Target, a DUF4176 domain-containing protein from Bacillota: MWNGLLPVGSIVMLEGGNERLMIIGNCIVKEADHSKIFDYAGCLFPTGYKDADHIYMFNREKISRVYCVGYLDDEADGWLDKMEDNLKGLRDGTIKVDL

Starting nanobody: QVQLVESGGGLVQAGGSLRLSCAASGRTLSIFAVGWFRQAPGKEREIVGAIAPLSDDTYYADSVRGRVTISRDYAQNTVYLQMNSLKPEDTAVYYCAAQGGYYGDLELDESDLNYWGQGTQVTVSS

The site spans target strands bearing Leu14, Leu21, Lys36, Leu44, Tyr56 and Met57, loops including Glu15 to Glu19 and Ala52 to Ile55, and a helix bearing Lys62. Numbering is sequential along each chain. All structures and binding effects here are computed rather than observed.

In the starting nanobody, CDR2 Pro53 rests on target Tyr56, and CDR3 Asp112 forms salt bridges with target Lys30 and Lys36. Should Pro53Tyr with Asp112Gln be avoided? Yes, predicted binding drops. The variant cannot be placed reliably; lost charge pairing or crowding by tyrosine could be responsible.

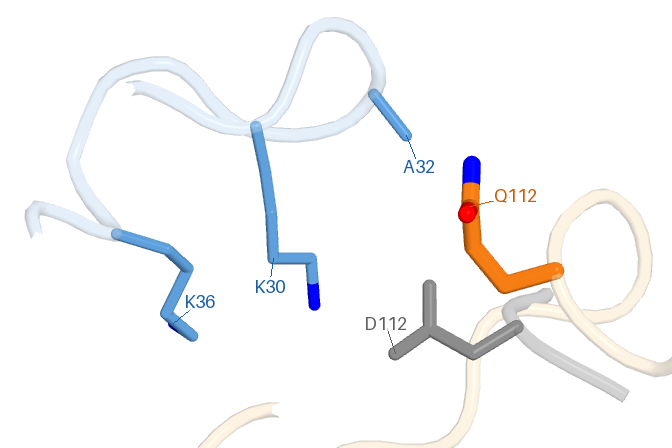
Asp112Gln near target Lys30 and Lys36, with the old side chain gray, the new one orange and target residues blue. Each close-up shows one of several predicted models, with close polar atoms joined by dashes; the text counts only contacts that most of the models share.

CDR2 Ser55 grazes target Gly16 to Asn18, while CDR3 Tyr102 lies against target Tyr56 and makes backbone hydrogen bonds with Ile55 and Met57. Following Ser55His and Tyr102Arg, how does binding compare? It is predicted to be worse. The pose is uncertain, and arginine may pack less well than a ring.

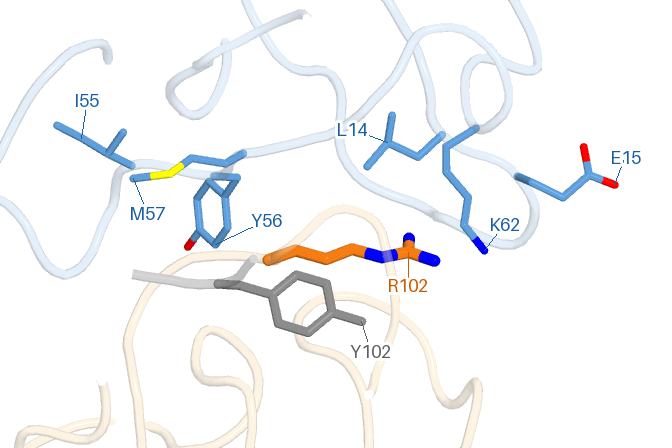
Tyr102Arg near target Ile55, Tyr56 and Met57.

Beside the lightly engaged Ser55, binder Asp56 has no lasting contact. If the starting design acquires Ser55Met and Asp56Lys, which way does binding move? Sharply upward, the prediction says. Met55 packs against target Leu14, and Lys56 lies along Glu15 and Gly16, forming a salt bridge with Glu15. Hydrophobic contact and a complementary charge probably both help.

The pose also shifts. Binder Ser30, Ile31 and Leu54 gain target Asn18, Leu44 and Leu21, respectively, while Ile31 leaves target His54 and Arg27 gives up salt bridges with target Asp51 and Asp53. This becomes the best design so far, and both mutations carry forward.

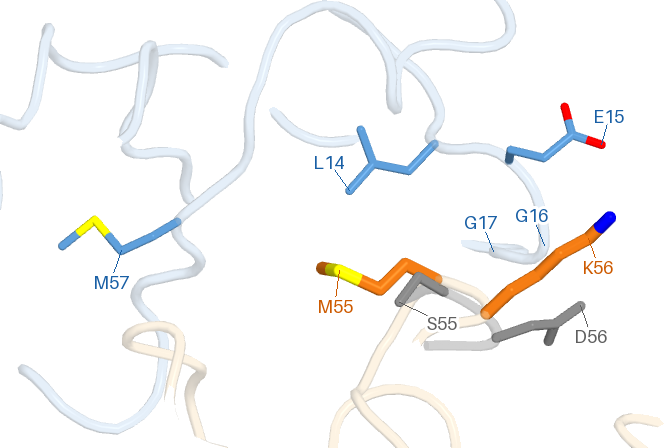
Ser55Met and Asp56Lys near target Leu14, Glu15 and Gly16, with the old binder laid onto the new pose.

CDR1 Ile31 now touches target Leu44 and hydrogen-bonds through its backbone to Tyr56, while CDR2 Leu54 meets target Glu19, Leu21 and Tyr56. Do Ile31Pro and Leu54Val improve or worsen binding? They worsen it greatly in the model, and no dependable pose emerges. Proline lacks a backbone amide hydrogen, and valine may be too short for this patch.

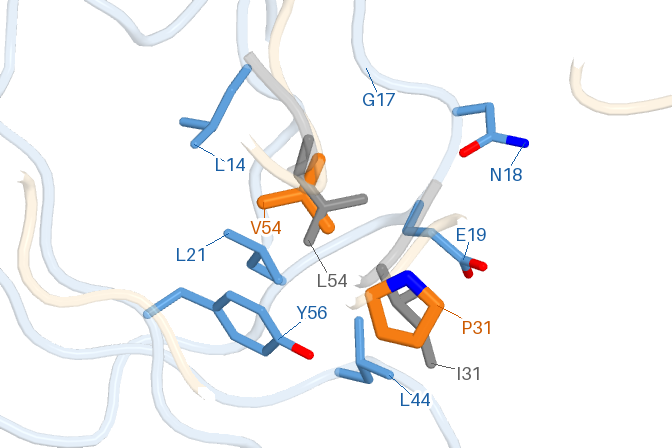
Leu54Val and Ile31Pro near target Leu21, Leu44 and Tyr56.

Binder Pro53 sits against target Tyr56, and CDR3 Gly101 shares a backbone hydrogen bond with target Asp53. Is the Pro53Ala, Gly101Leu variant an improvement? No, it is a large predicted regression, with no settled placement. Alanine offers less packing surface, and leucine may crowd the close backbone approach.

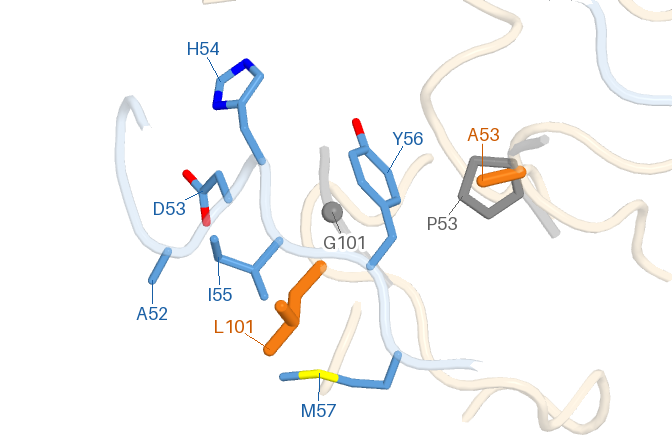
Gly101Leu and Pro53Ala near target Asp53 and Tyr56.

CDR1 Arg27 only brushes target His54, and the backbone of CDR3 Gly104 hydrogen-bonds to target Lys36. Would an Arg27Leu, Gly104Tyr variant lose grip? Yes, its modelled grip loosens greatly. Leu27 finds no partner, while Tyr104 bonds to the backbone of target Met57 and leans on Lys62. Despite some other gains, the binder loses the Glu15 salt bridge and its contacts with Asn18 and Leu21, suggesting that the new ring disturbs its seating.

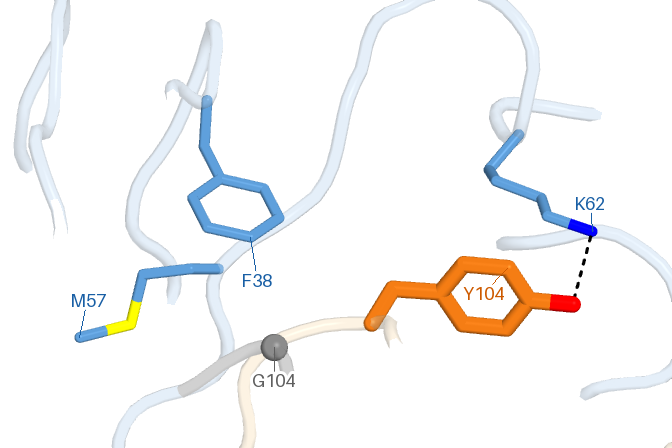
Gly104Tyr near target Phe38, Met57 and Lys62.

Binder Tyr102 lies along target Ile55 to Met57, and Tyr103 packs against target Ala52, Ile55 and Met57, also hydrogen-bonding to the Ala52 backbone. Should Tyr102Phe with Tyr103Arg be avoided? Yes, computed binding falls. Phe102 keeps tyrosine's contacts, but Arg103 trades them for a salt bridge with target Asp53, and framework Tyr74 leaves target Gly16. The charge pair probably cannot replace the ring's packing.

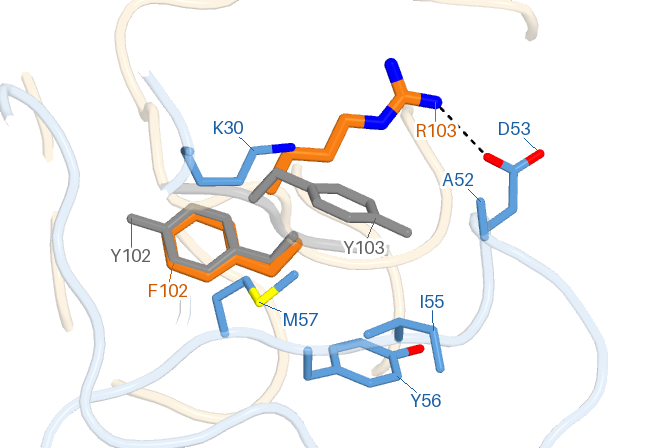
Tyr103Arg and Tyr102Phe near target Ala52, Asp53, Ile55, Tyr56 and Met57.

In CDR2, Leu54 touches target Glu19, Leu21 and Tyr56, and Met55 touches Leu14. After Leu54Trp and Met55Ile, how does binding compare with the best design so far? It is predicted to be much worse. Trp54 spreads over target Leu14, Gly17, Leu21 and Tyr56, and Ile55 moves to Gly16. Binder Arg27 regains its original salt bridges, but the Asn18, Leu44 and Glu15 interactions go. Added bulk or branching may spoil CDR2's fit.

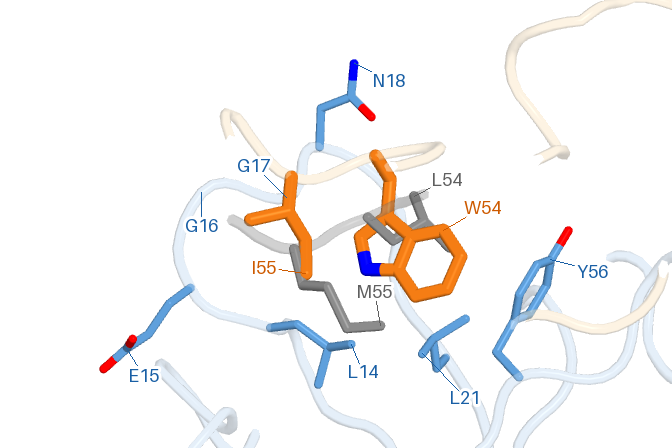
Leu54Trp and Met55Ile near target Leu14, Gly16, Leu21 and Tyr56.

CDR1 Ser30 hydrogen-bonds to target Asn18, and binder Tyr102 packs against target Tyr56. With Ser30Tyr and Tyr102Ser, which direction would binding move? Steeply downward, most likely. The model finds no convincing arrangement. Tyrosine may be too large at 30, and serine too small at 102.

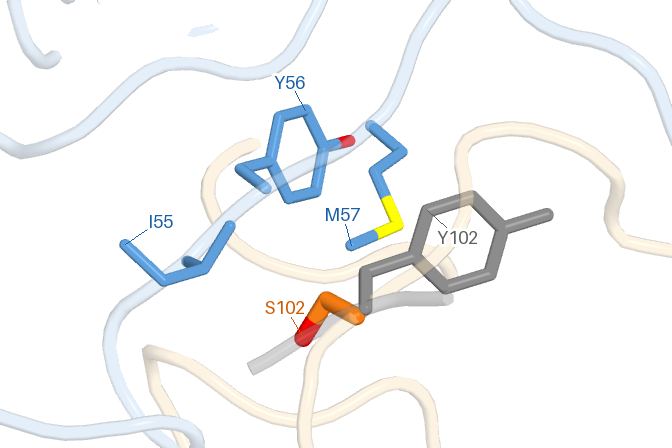
Tyr102Ser near target Ile55, Tyr56 and Met57.

Binder Tyr102 pairs its backbone with target Ile55 and Met57, whereas CDR3 Asp105 just reaches target Lys36. Do Tyr102Thr and Asp105Ile help or hurt? They hurt predicted binding badly, leaving the pose unresolved. Threonine could make the same backbone bonds, so the missing ring or the lost acid near Lys36 may be the cause.

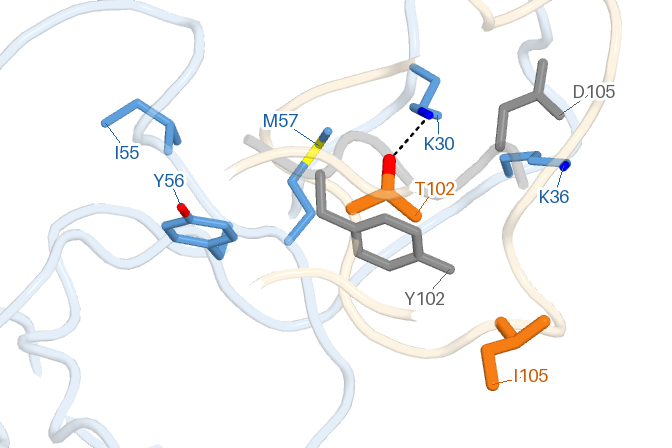
Tyr102Thr and Asp105Ile near target Lys36, Ile55, Tyr56 and Met57.

Binder Lys56 pairs with target Glu15 and touches Gly16, while CDR3 Gln99 has no regular partner. Does Lys56Asp with Gln99Ala represent an improvement? No, the prediction is a major regression. Ala99 is equally unengaged, and Asp56 merely skims Gly16. The pose shifts, restoring Arg27's original salt bridges and losing contacts with target Asn18, Leu21 and Leu44. Although Met55 remains, lysine's charge seems needed to hold the newer pose.

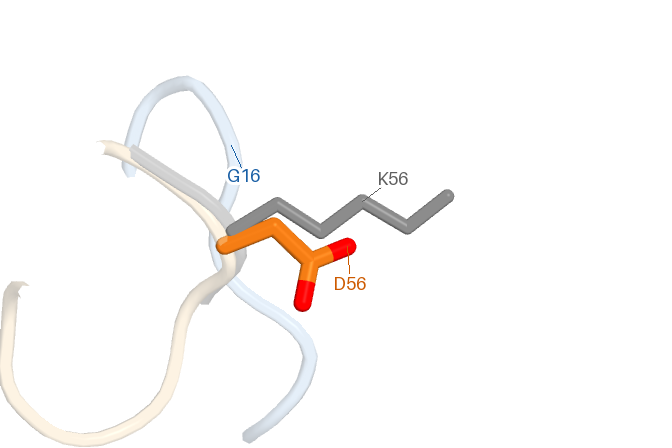
Lys56Asp near target Gly16, with the old binder laid onto the new pose.

CDR3 Gly100 makes slight contact with target Asp53, and Gly101 bonds to that residue's backbone. Would Gly100His with Gly101Ile cost the binder its grip? Yes, it is expected to loosen severely. No trustworthy pose results, perhaps because this stretch needs glycine's small size and flexibility.

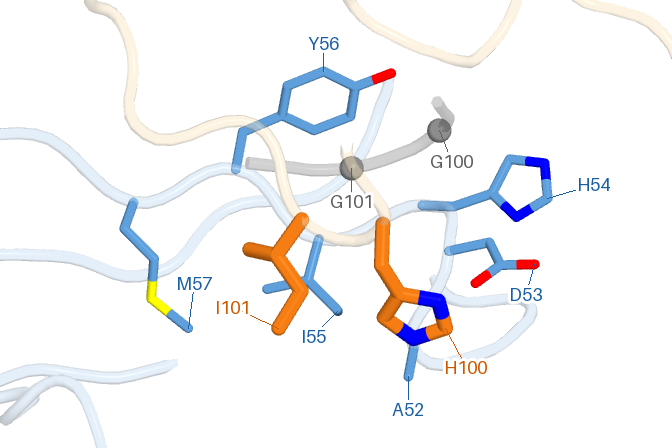
Gly101Ile and Gly100His near target Ala52, Asp53 and His54.

Binder Ser30 bonds to target Asn18, and Tyr103 covers target Ala52, Ile55 and Met57. Should Ser30Lys with Tyr103Val be avoided? Yes, modelled binding plunges, and the variant's position is unclear. Valine probably cannot span tyrosine's patch, and lysine may be too long for serine's hydrogen bond.

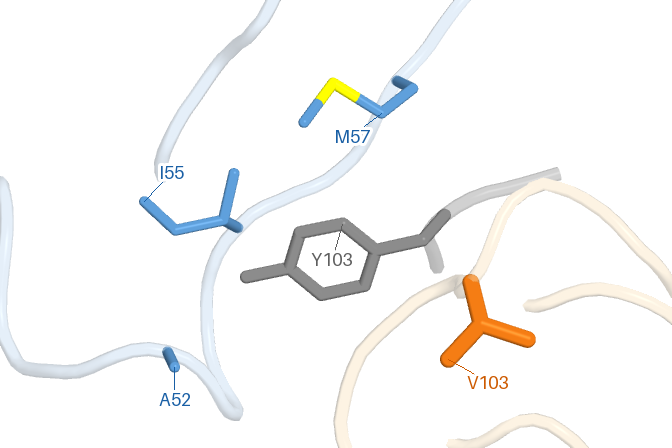
Tyr103Val near target Ala52, Ile55 and Met57, with the variant laid onto the earlier design's pose.

Binder Lys56 holds target Glu15, and Tyr102 runs alongside target Ile55 to Met57. Following Lys56Leu and Tyr102Trp, how does the binder fare? Far worse, by prediction. Trp102 preserves tyrosine's contacts, while Leu56 packs against target Leu14, Gly16 and Gly17. As with Lys56Asp, Arg27's salt bridges return and the Asn18, Leu21 and Leu44 contacts disappear. Hydrophobic packing at 56 appears to be no substitute for charge.

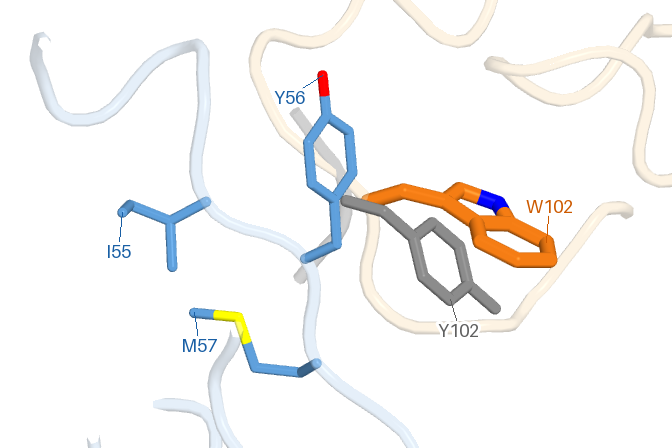
Tyr102Trp near target Ile55, Tyr56 and Met57.

CDR2 Asp57 forms a salt bridge with target Lys62, and binder Tyr103 rests on target Ala52, Ile55 and Met57. If the best design so far acquires Asp57Asn and Tyr103Lys, where does binding go? Far downward, in the calculation. The variant has no well-defined pose. Removing either the negative charge or the aromatic surface could explain this.

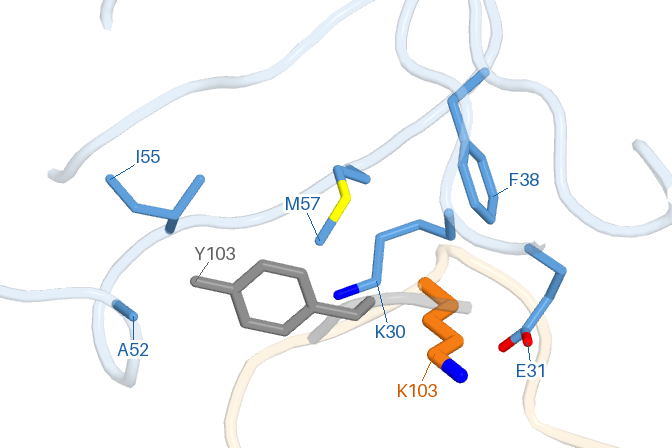
Tyr103Lys near target Lys30, Ala52, Ile55 and Met57.

Binder Ser30 bonds to target Asn18, and Leu54 fits against target Glu19, Leu21 and Tyr56. Do Ser30Leu and Leu54Met improve or worsen binding? They are predicted to worsen it markedly, and the placement is unreliable. Leucine cannot supply serine's hydroxyl, and flexible methionine may fill the patch less snugly.

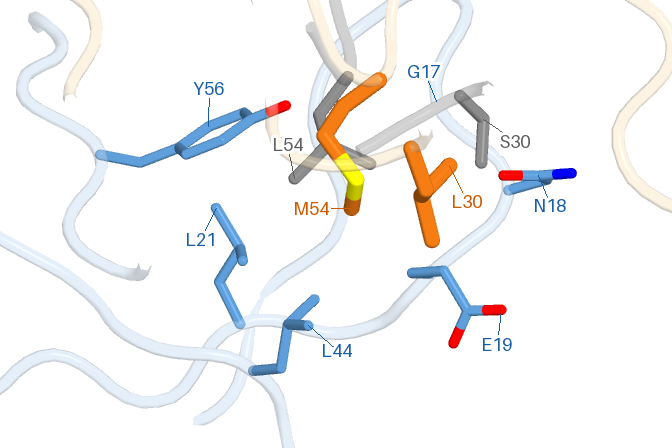
Leu54Met and Ser30Leu near target Asn18, Leu21 and Tyr56.

Binder Arg27 sits at the fringe, brushing target His54, and Gln99 makes no consistent contact. Is the Arg27Thr, Gln99Arg variant an improvement? Yes, predicted binding improves. Neither new residue engages the target steadily, though binder Tyr103 gains packing against target Lys30. The contacts do not fully explain the gain, and neither mutation can be credited alone. Both carry forward in the new best design so far.

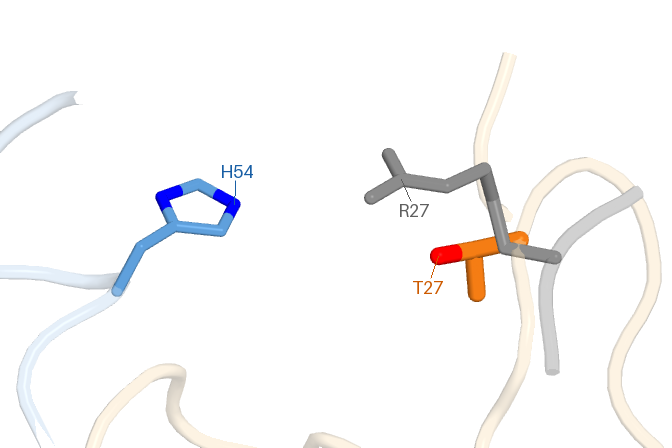
Arg27Thr near target His54.

Binder Asp57 pairs with target Lys62, and Tyr103 now touches target Lys30, Ala52, Ile55 and Met57. Would an Asp57Arg, Tyr103Ala variant lose grip? Yes, its computed grip weakens greatly. Arg57 puts a positive charge beside Lys62, Ala103 retains only Lys30, and binder Lys56 loses its salt bridge with Glu15. Repulsion and lost packing probably both contribute.

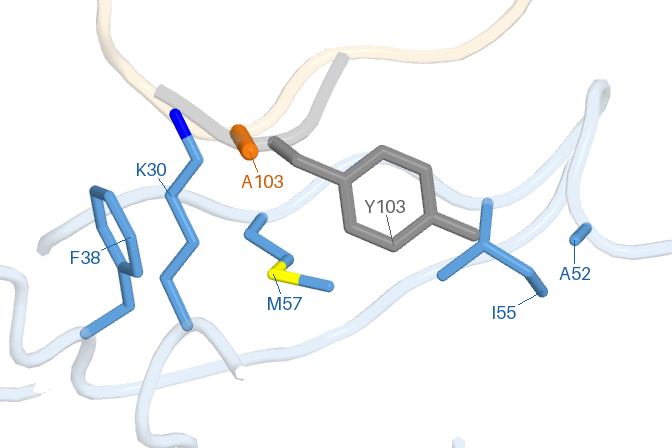
Tyr103Ala near target Lys30, Ala52, Ile55 and Met57.

The best design overall carries Arg27Thr, Ser55Met, Asp56Lys and Gln99Arg. It is predicted to bind far better than the start, with moderate confidence in its interface.

Final sequence: QVQLVESGGGLVQAGGSLRLSCAASGTTLSIFAVGWFRQAPGKEREIVGAIAPLMKDTYYADSVRGRVTISRDYAQNTVYLQMNSLKPEDTAVYYCAARGGYYGDLELDESDLNYWGQGTQVTVSS

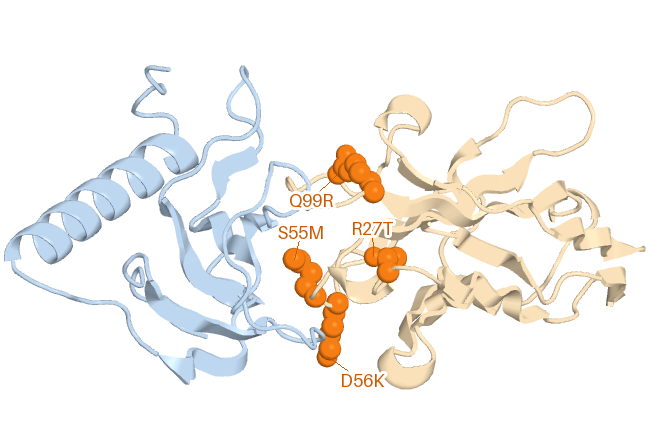
The final complex, with the target pale blue, the binder pale orange and side chains that differ from the start as orange spheres.

Because mutations came in pairs, individual preferences remain inferences. In CDR2, the predictions favor Pro53 and Leu54 against target Tyr56, with Leu54 also reaching Leu21, and methionine at 55 against Leu14. They favor a positive side chain at 56 for target Glu15 and a negative one at 57 for Lys62. In CDR1, they favor a small polar residue at 30 for target Asn18 and a hydrophobic one at 31 for Leu44.

In CDR3, they favor glycines at 100, 101 and 104, an aromatic ring at 102 with its backbone paired to target Ile55 and Met57, and tyrosine at 103. They argue against bulk at those glycines, small or positive residues at 102 and 103, and losing the charges at 56 and 57. Arg27's salt bridges appear dispensable, since every variant that restores them is predicted to bind much worse.